Designing a minibinder for a MoaD/ThiS family protein from Chloroflexota

Target sequence: MAIIVILPNALRPHAAYNERVFLEAATAEEAVTKLLARYPALETRLPSNLDSPPHGVALYRNGKDLRTLQGLATPLQNDDRLSIIVPEGDL

Starting binder sequence: SKARSRQITRQQVRVGKNYDKALKKARKAGDKELIKLINKVESKINSYLEKLRAGDISKAEKKELKKLIKAFAKGDDKLKKEIRKVLN

The two are predicted to dock like this:
Amino acid sequence: MAIIVILPNALRPHAAYNERVFLEAATAEEAVTKLLARYPALETRLPSNLDSPPHGVALYRNGKDLRTLQGLATPLQNDDRLSIIVPEGDL
Amino acid sequence: SKARSRQITRQQVRVGKNYDKALKKARKAGDKELIKLINKVESKINSYLEKLRAGDISKAEKKELKKLIKAFAKGDDKLKKEIRKVLN
Repeated sequence: MAIIVILPNALRPHAAYNERVFLEAATAEEAVTKLLARYPALETRLPSNLDSPPHGVALYRNGKDLRTLQGLATPLQNDDRLSIIVPEGDL
Repeated sequence: SKARSRQITRQQVRVGKNYDKALKKARKAGDKELIKLINKVESKINSYLEKLRAGDISKAEKKELKKLIKAFAKGDDKLKKEIRKVLN
């Protein structure tokens, strides 16, 4: 499945300044695995577990939080947008 | 159009596969200079493909885009020289 990963501004310096990363993946887990293999500097900034995401980082498929779907096992279809959301914390 | 945009997305996925192959080779060789060049080329390719999606790409940029895509597709021992030739 040809999918598009959307990176927030905060993560782009660690992904060669790309807003969009284009991957072939069948599940959200495969997409995250391939993203980290391409850009290892993202490893400390992405959740390894959606149940307790570090610093509130969340993953969305086409605008829906993966936690309301099948988590990292969520299947992907062609042209799906997998968005990484880094919430603004309290200041 | 949507059909054109999907074709460009498919091309960007194909470029990403070639980028992954080139990056894996460069990391295995410990070639930090080549890794930087690969990242620059990938960034340029994606920028040009977005211009192509928007209909804003010039003839010169389209020609350079084809050269950059070709450099990634080779994946031989001459990859570093090909990337430098295209960047210069």

Every structure here, and every verdict on binding, is computed rather than measured: a structure prediction model scored each interface, and the calls follow from those scores.

1. Problem: Rate Q12E together with E50I, on binder helices 1 and 2: helps, hurts, or neutral? Solution: Hurts, and the predicted loss is large. In the starting design, the binder's Q12 rests against the target's F22, while its E50 forms a salt bridge with the target's R20. With both substitutions in place, the model no longer settles on a trustworthy placement, so the new contacts can't be read. Isoleucine has no charge to offer R20, which may contribute, but the pair can't be separated here. The starting design remains the running best.

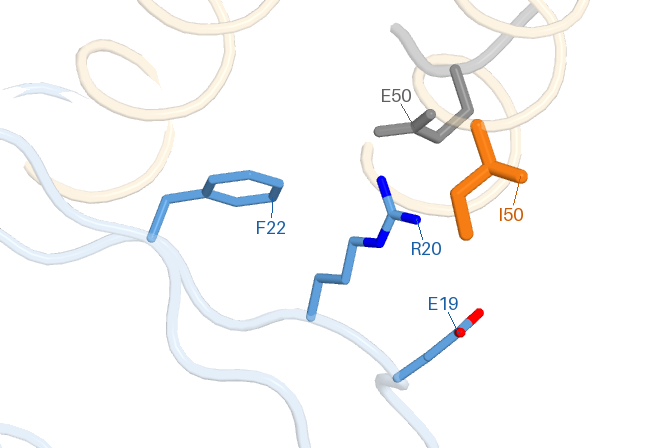
Close-up of E50I near the target's E19, R20 and F22, with the old side chain in gray, the new one in orange and the target's residues in blue. Only one of the repeated predictions is pictured each time, with dashes for its possible hydrogen bonds; the description keeps to bonds found in a majority of the models.

2. Problem: Could you possibly give me your verdict on N18H, on binder helix 1: a help, a hindrance, or neither for binding the target? Solution: A help, by the model's reckoning, and a plain one. The contacts don't say why. Neither the asparagine nor the histidine holds a steady contact with the target, so any benefit must be indirect or too subtle to show up in the contacts. H18 is carried forward, and this candidate becomes the running best.

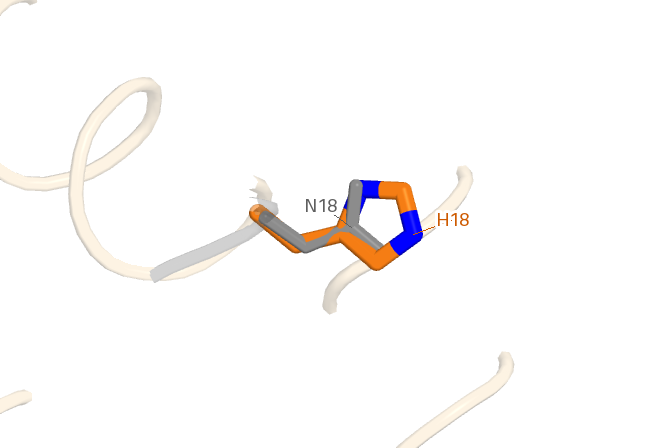
Close-up of N18H on the binder, with no target residue close enough to be drawn.

3. Problem: True or false: relative to the running best, V15I (helix 1) plus I83L (helix 4) would favor binding to the target. Solution: True, as predicted, and by a plain margin. Neither position touches the target before or after. Elsewhere, the binder's N46 gains a hydrogen bond to the target's N18, while the binder's Y19 gives up its packing against the target's R38 and Y39. Small shifts within the binder may lie behind this exchange, but that is a guess, and the two substitutions share the credit. Both I15 and L83 are carried forward in the new running best.

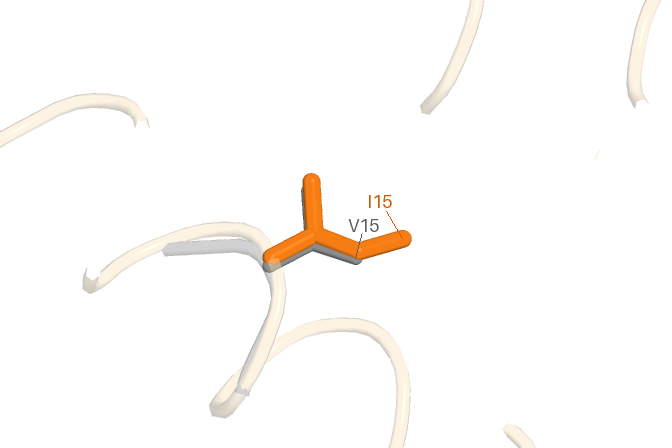
Close-up of V15I on the binder, with no target residue close enough to be drawn.

4. Problem: True or false: K81A, on binder helix 4, would boost the binder's affinity for the target. Solution: False; predicted affinity stays about level. K81 has no steady contact with the target, and neither does the alanine that replaces it. Removing a positive charge this far from the interface probably matters little to the target. The substitution is not kept.

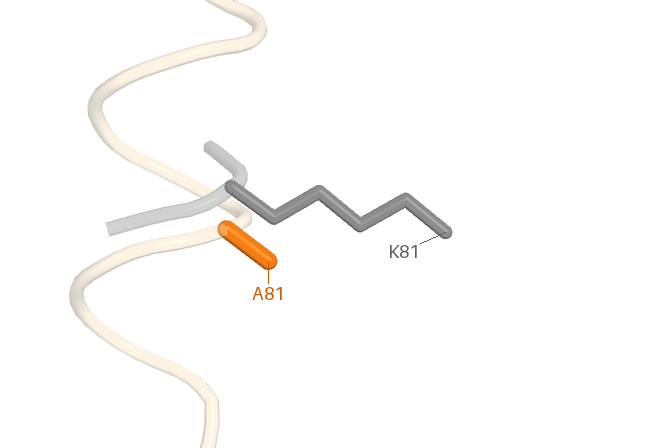
Close-up of K81A on the binder, with no target residue close enough to be drawn.

5. Problem: Rate R10Y together with R27M, both on binder helix 1: helps, hurts, or neutral? Solution: Hurts, with a large predicted drop. In the running best, R10 forms a salt bridge with the target's D79 and lies against its A2 and N78. R27's side chain hydrogen-bonds to the backbone of the target's R38 and packs against P40. Once both are replaced, no reliable pose emerges. Tyrosine and methionine are both uncharged, so the salt bridge to D79 can't be kept, and methionine is a poor stand-in for arginine's hydrogen bonding. Which loss weighs more is unknown. The running best stands.

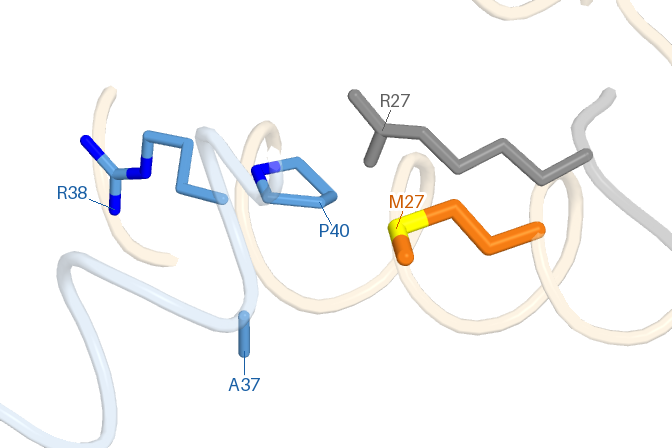
Close-up of R27M beside the target's A37, R38 and P40.

6. Problem: Could you possibly give me your verdict on G16A (helix 1) with E50Y (helix 2): a help, a hindrance, or neither for binding the target? Solution: A hindrance, and a severe one in the prediction. G16's backbone makes a hydrogen bond to the target's R38, and E50 pairs its negative charge with the positive R20. The altered candidate has no dependable placement on the target. Tyrosine can't replace the charge at position 50, and alanine adds bulk at position 16; either could be to blame, or both. Neither is kept.

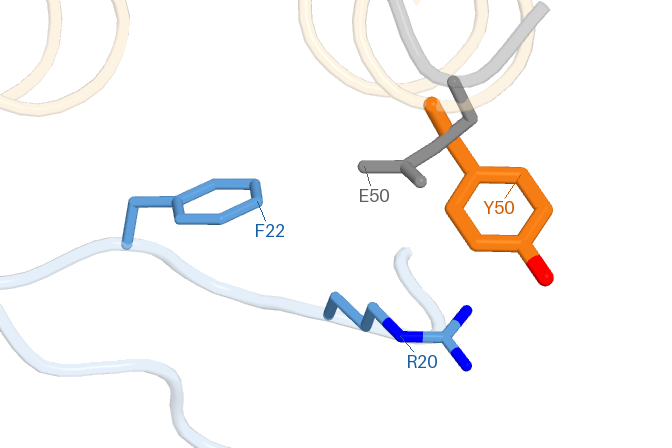
Close-up of E50Y near the target's R20 and F22.

7. Problem: True or false: relative to the running best, R53I, on binder helix 2, would favor binding to the target. Solution: False; it would disfavor binding, strongly so according to the model. This one is a surprise, because R53 makes only a glancing contact with the target's F22. A greasy isoleucine beside a phenylalanine might sound attractive, yet the model loses confidence in the whole pose. The contacts don't explain so large an effect. R53 stays in the running best.

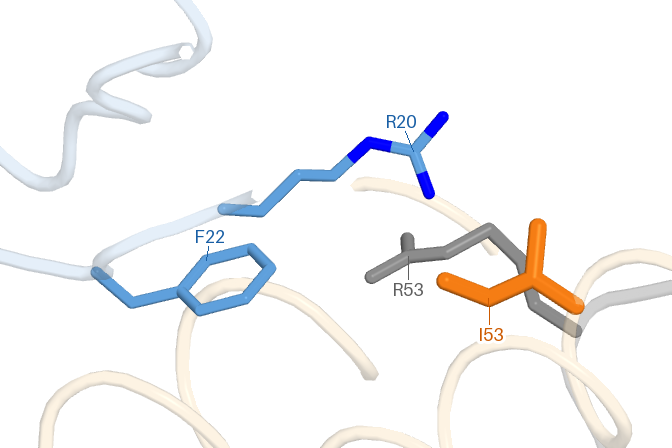
Close-up of R53I near the target's R20 and F22.

8. Problem: True or false: K17N, on binder helix 1, would boost the binder's affinity for the target. Solution: False; affinity goes down in the prediction, plainly though not drastically. K17 packs along the target's E24 and forms a salt bridge with it. Asparagine is shorter and uncharged, and manages only faint contact with E24 and R38. The hydrogen bond from the binder's N46 to the target's N18 disappears too. Losing the charge pairing is the likeliest reason for the decline. The running best keeps its lysine.

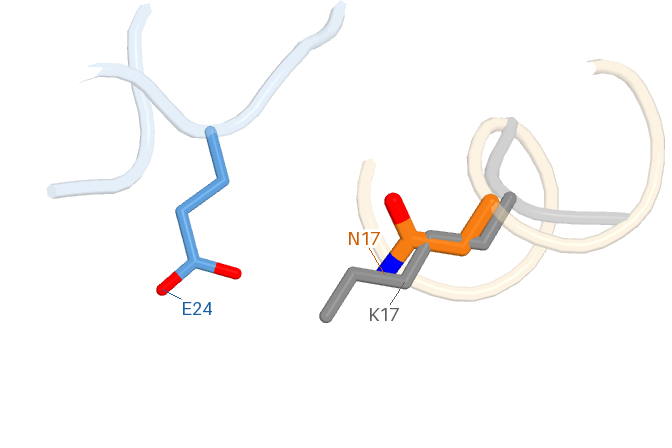
Close-up of K17N beside the target's E24.

9. Problem: Rate A22L (helix 1) together with E82K (helix 4): helps, hurts, or neutral? Solution: Hurts, and the predicted penalty is large. Neither residue has a steady contact with the target in either version. What changes is elsewhere: the binder's E42 no longer packs against the target's Y39. Leucine is much bulkier than alanine, so it may disturb its surroundings, but E82K also reverses a charge, and this candidate can't tell the two apart. Both are dropped.

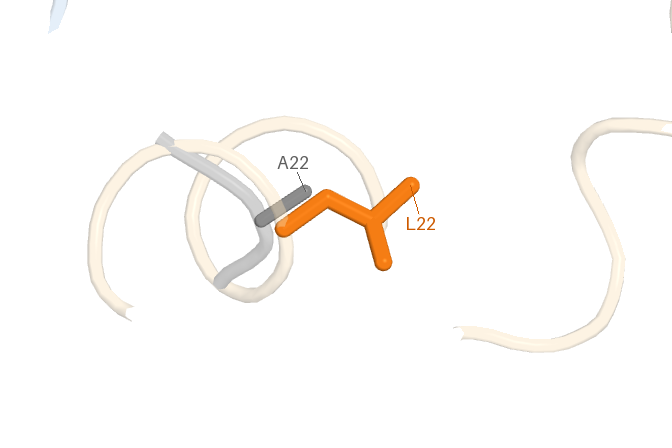
Close-up of A22L on the binder, with no target residue close enough to be drawn.

10. Problem: Could you possibly give me your verdict on Q12L with E50N, on binder helices 1 and 2: a help, a hindrance, or neither for binding the target? Solution: A hindrance, again a large one by prediction. The running best has Q12 against the target's F22 and E50 in its salt bridge with R20. The new pair leaves the model without a convincing pose. Asparagine is polar, unlike isoleucine, but it is just as uncharged, so the idea that R20 wants a negative partner still fits. Position 50 has only been changed alongside another residue, however, so the idea remains unproven. The running best is unchanged.

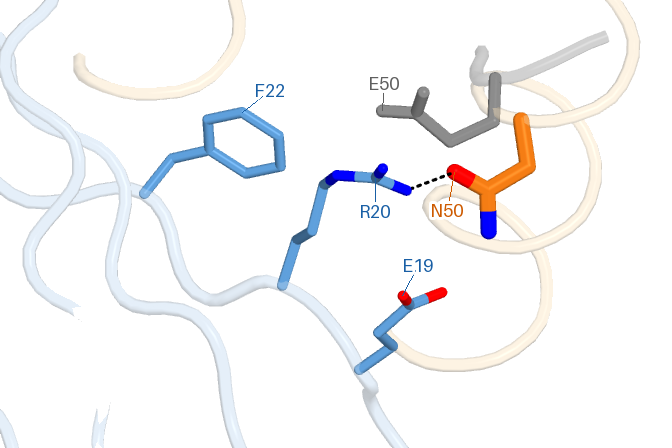
Close-up of E50N near the target's E19, R20 and F22.

11. Problem: True or false: relative to the running best, Y19R (helix 1) plus E42Q (helix 2) would favor binding to the target. Solution: False; it would disfavor binding, with a large predicted loss. Y19 only grazes the target's R38, whereas E42 both hydrogen-bonds to the target's Y39 and packs against it. With both replaced, the pose becomes unreliable. One plausible reason is that the new arginine puts a positive charge near the target's own positive R38. This pair alone can't show which substitution does the damage, and neither is carried forward.

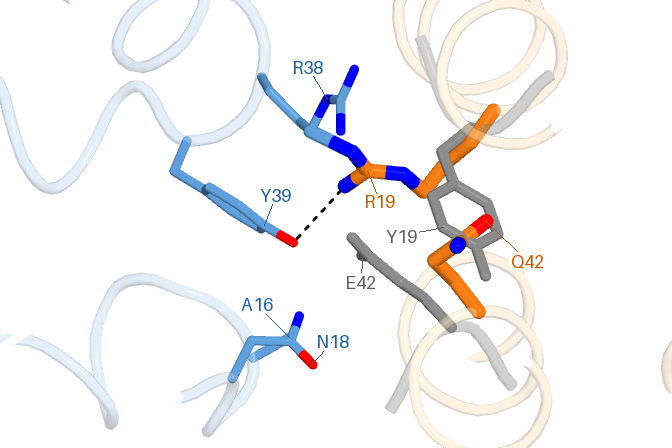
Close-up of E42Q and Y19R near the target's A16, N18, R38 and Y39.

12. Problem: True or false: D20Q, on binder helix 1, would boost the binder's affinity for the target. Solution: False; affinity goes down, and the model expects a steep fall. D20 forms a salt bridge with the target's R38. Glutamine is polar but carries no charge, so that pairing can't survive, and the predicted pose loses its certainty. This is a single substitution, so the effect belongs to position 20 alone. The aspartate stays.

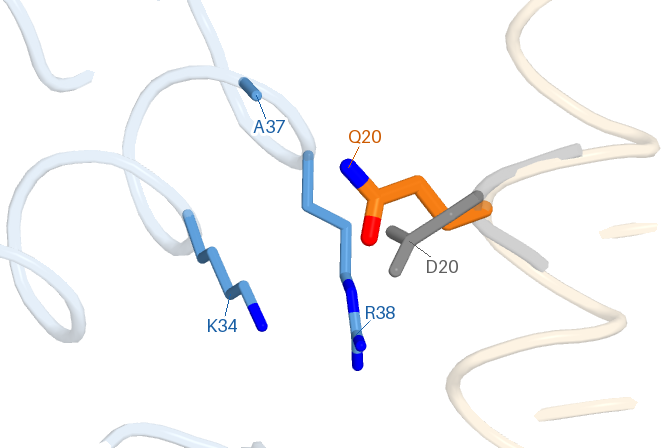
Close-up of D20Q near the target's K34, A37 and R38.

13. Problem: Rate E42Q on its own, on binder helix 2: helps, hurts, or neutral? Solution: Neutral, as the model sees it. Glutamine keeps the hydrogen bond to the target's Y39 and loses only the packing against it. Apparently the negative charge isn't essential here, since a neutral side chain of similar size does about as well. This also sheds light on the earlier pairing with Y19R: as E42Q alone is tolerated, the arginine at position 19 becomes the main suspect, at least in that combination. The running best keeps E42.

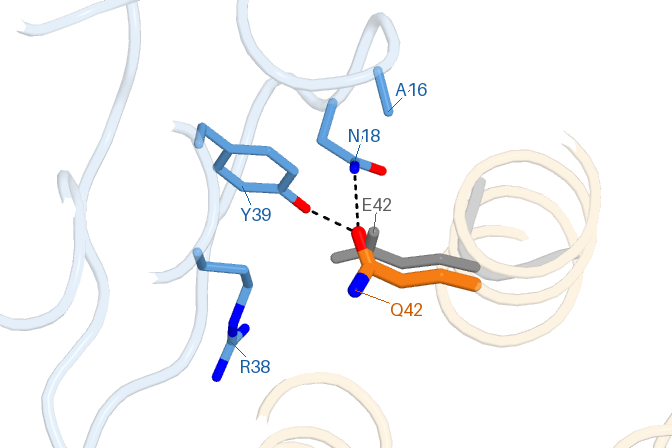
Close-up of E42Q near the target's A16, N18, R38 and Y39.

14. Problem: Could you possibly give me your verdict on I35V with N39Q, both on binder helix 2: a help, a hindrance, or neither for binding the target? Solution: A help, with a plain predicted gain. I35 doesn't contact the target, and nor does its valine replacement. At position 39, asparagine and glutamine both pack against the target's A16. Glutamine is longer, which may suit that spot, but the listed contact is the same, so the improvement isn't really explained, and it belongs to the pair. V35 and Q39 are both carried forward in the new running best.

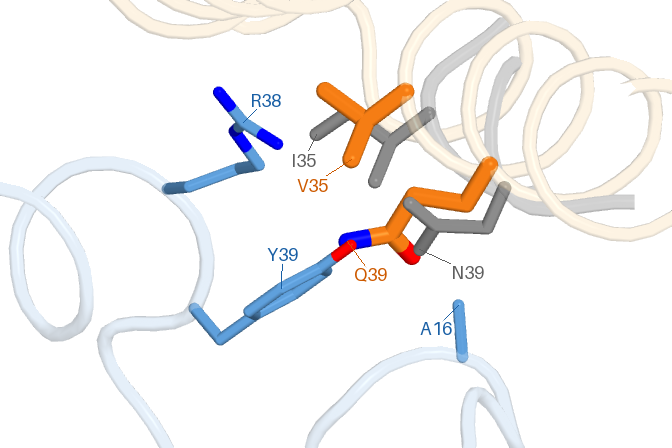
Close-up of N39Q and I35V near the target's A16, R38 and Y39.

15. Problem: True or false: relative to the running best, T9V, on binder helix 1, would favor binding to the target. Solution: False; it would disfavor binding, and the predicted drop is large. Threonine and valine are close in size, and both pack against the target's I4 and F22. The one recorded loss is elsewhere, where the binder's Q39 comes away from the target's A16. Valine lacks threonine's polar hydroxyl, which may matter, but the contacts don't account for such a big effect. T9 is retained.

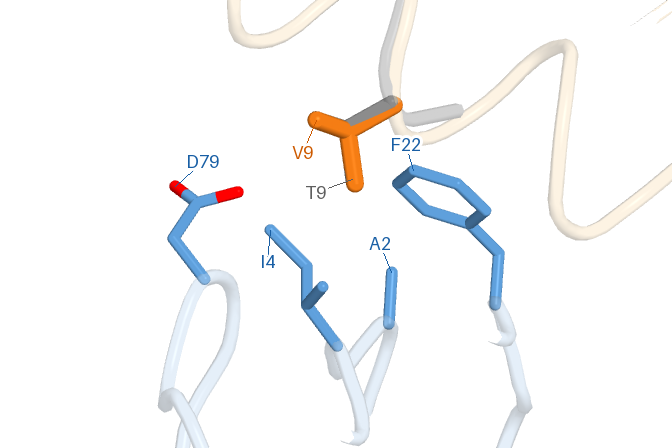
Close-up of T9V near the target's A2, I4, F22 and D79.

16. Problem: True or false: A73K, on binder helix 3, would boost the binder's affinity for the target. Solution: False; affinity stays about level in the prediction. Neither alanine nor lysine makes a steady contact with the target here. Even adding a positive charge leaves the outlook unchanged, presumably because the position lies away from the interface. The running best keeps its alanine.

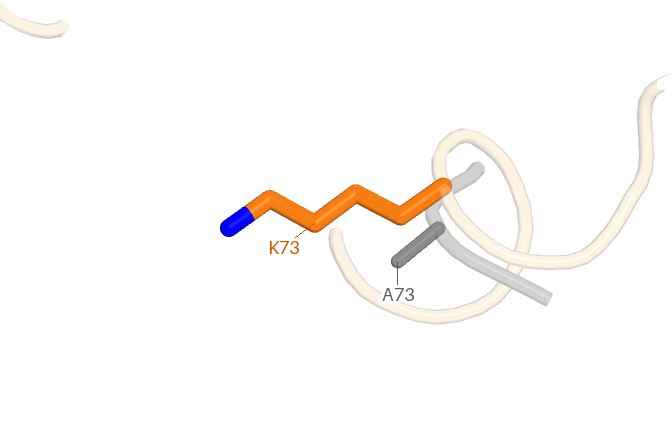
Close-up of A73K on the binder, with no target residue close enough to be drawn.

17. Problem: Rate V86L, near the end of binder helix 4: helps, hurts, or neutral? Solution: Neutral, on the computed evidence. Valine and leucine are both greasy, differ modestly in size, and have no steady contact with the target at this position. There is little here for the target to notice. The substitution isn't adopted.

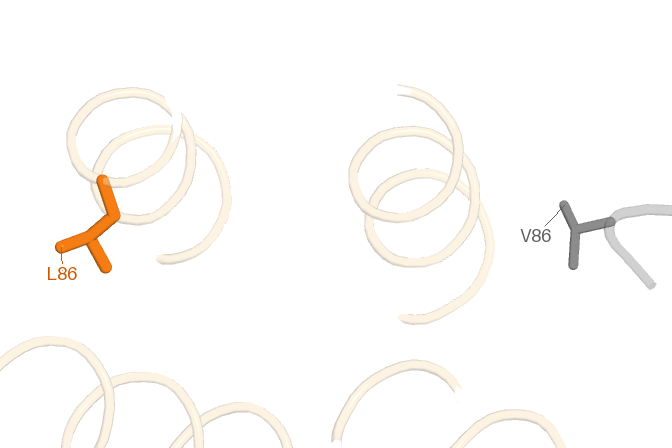
Close-up of V86L, with the old binder laid onto the new pose and no target residue close enough to be drawn.

18. Problem: Could you possibly give me your verdict on D56E, in a binder loop: a help, a hindrance, or neither for binding the target? Solution: Neither, really, so far as the model can tell. Both side chains are acidic, and neither reaches the target. The binder's R53 is no longer listed close to the target's like-charged R20, which might sound like a relief, yet it brings no clear predicted benefit. D56 remains in the running best.

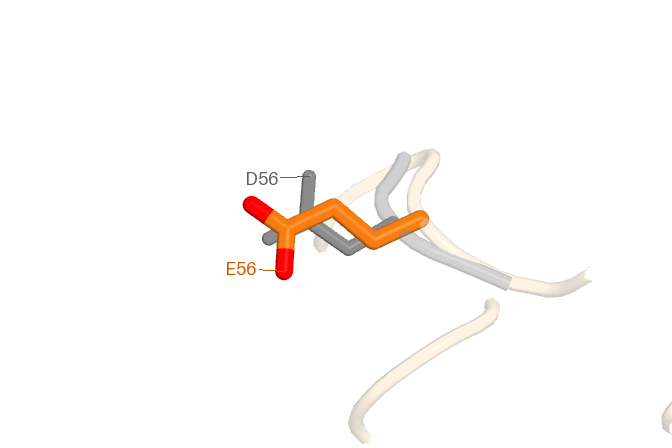
Close-up of D56E on the binder, with no target residue close enough to be drawn.

19. Problem: True or false: relative to the running best, Q11E plus A22L, both on binder helix 1, would favor binding to the target. Solution: False; it would disfavor binding, with a large predicted loss. Neither position touches the target. Some contacts improve: the binder's R6 forms a salt bridge with the target's D79, and Y19 packs against R38. Others go: E42 leaves Y39, and N46 loses its hydrogen bond to the target's N18. A22L has now accompanied two large losses, both times with E42 leaving Y39. That makes the bulky leucine a suspect, though it was never tried alone. Neither substitution is kept.

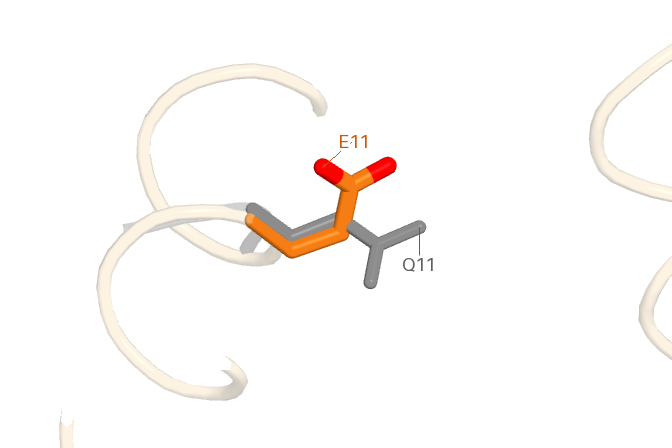
Close-up of Q11E on the binder, with no target residue close enough to be drawn.

The overall best is the candidate that introduced I35V and N39Q. It also carries N18H, V15I and I83L, and it is predicted to bind far better than the starting design.

Final binder sequence: SKARSRQITRQQVRIGKHYDKALKKARKAGDKELVKLIQKVESKINSYLEKLRAGDISKAEKKELKKLIKAFAKGDDKLKKELRKVLN

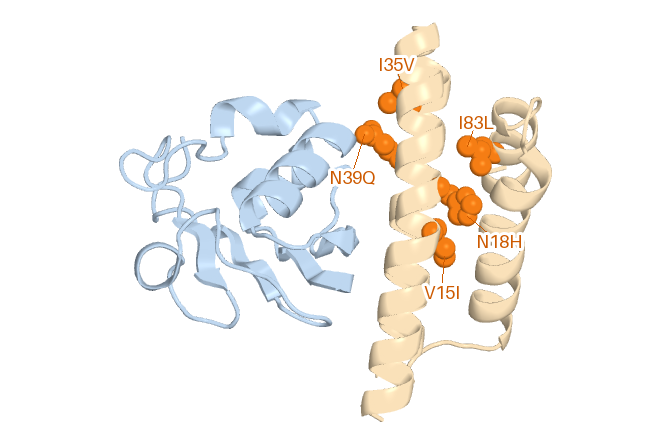
The whole final complex, with the target in pale blue, the binder in pale orange and the side chains that differ from the start as orange spheres.

What does this target want from a binder? The predictions favor charges that answer its own. On helix 1, keep an acid at position 20 for the target's R38 and a lysine at position 17 for its E24; single substitutions support both. On helix 2, a glutamate at position 50 suits the target's R20. All three uncharged replacements came with large predicted losses, but always beside a second substitution. An arginine at position 27 looks valuable for reaching the backbone of A37 and R38 and packing on P40, with the same caution.

Around the target's A2, I4 and F22, the final model places T9, Q12 and V13. Keep threonine at position 9, since valine alone is predicted to hurt badly. V13 was never varied, and Q12 and G16 were changed only in pairs, so keeping them is the cautious choice. Position 42 needs a side chain that can hydrogen-bond to Y39, and either glutamate or glutamine seems to serve. Glutamine at position 39 sits well against A16, and N46 can hydrogen-bond to the target's N18.

As for what to avoid, the predictions warn against isoleucine at position 53, for reasons the contacts don't reveal, and probably against arginine at position 19, close to R38. Leucine at position 22 is also suspect. Positions 56, 73, 81 and 86 tolerated the single substitutions tried there. Distance from the target is no guarantee of neutrality, though: the gains that came with H18, and with I15 and L83, arose at positions that never touch it.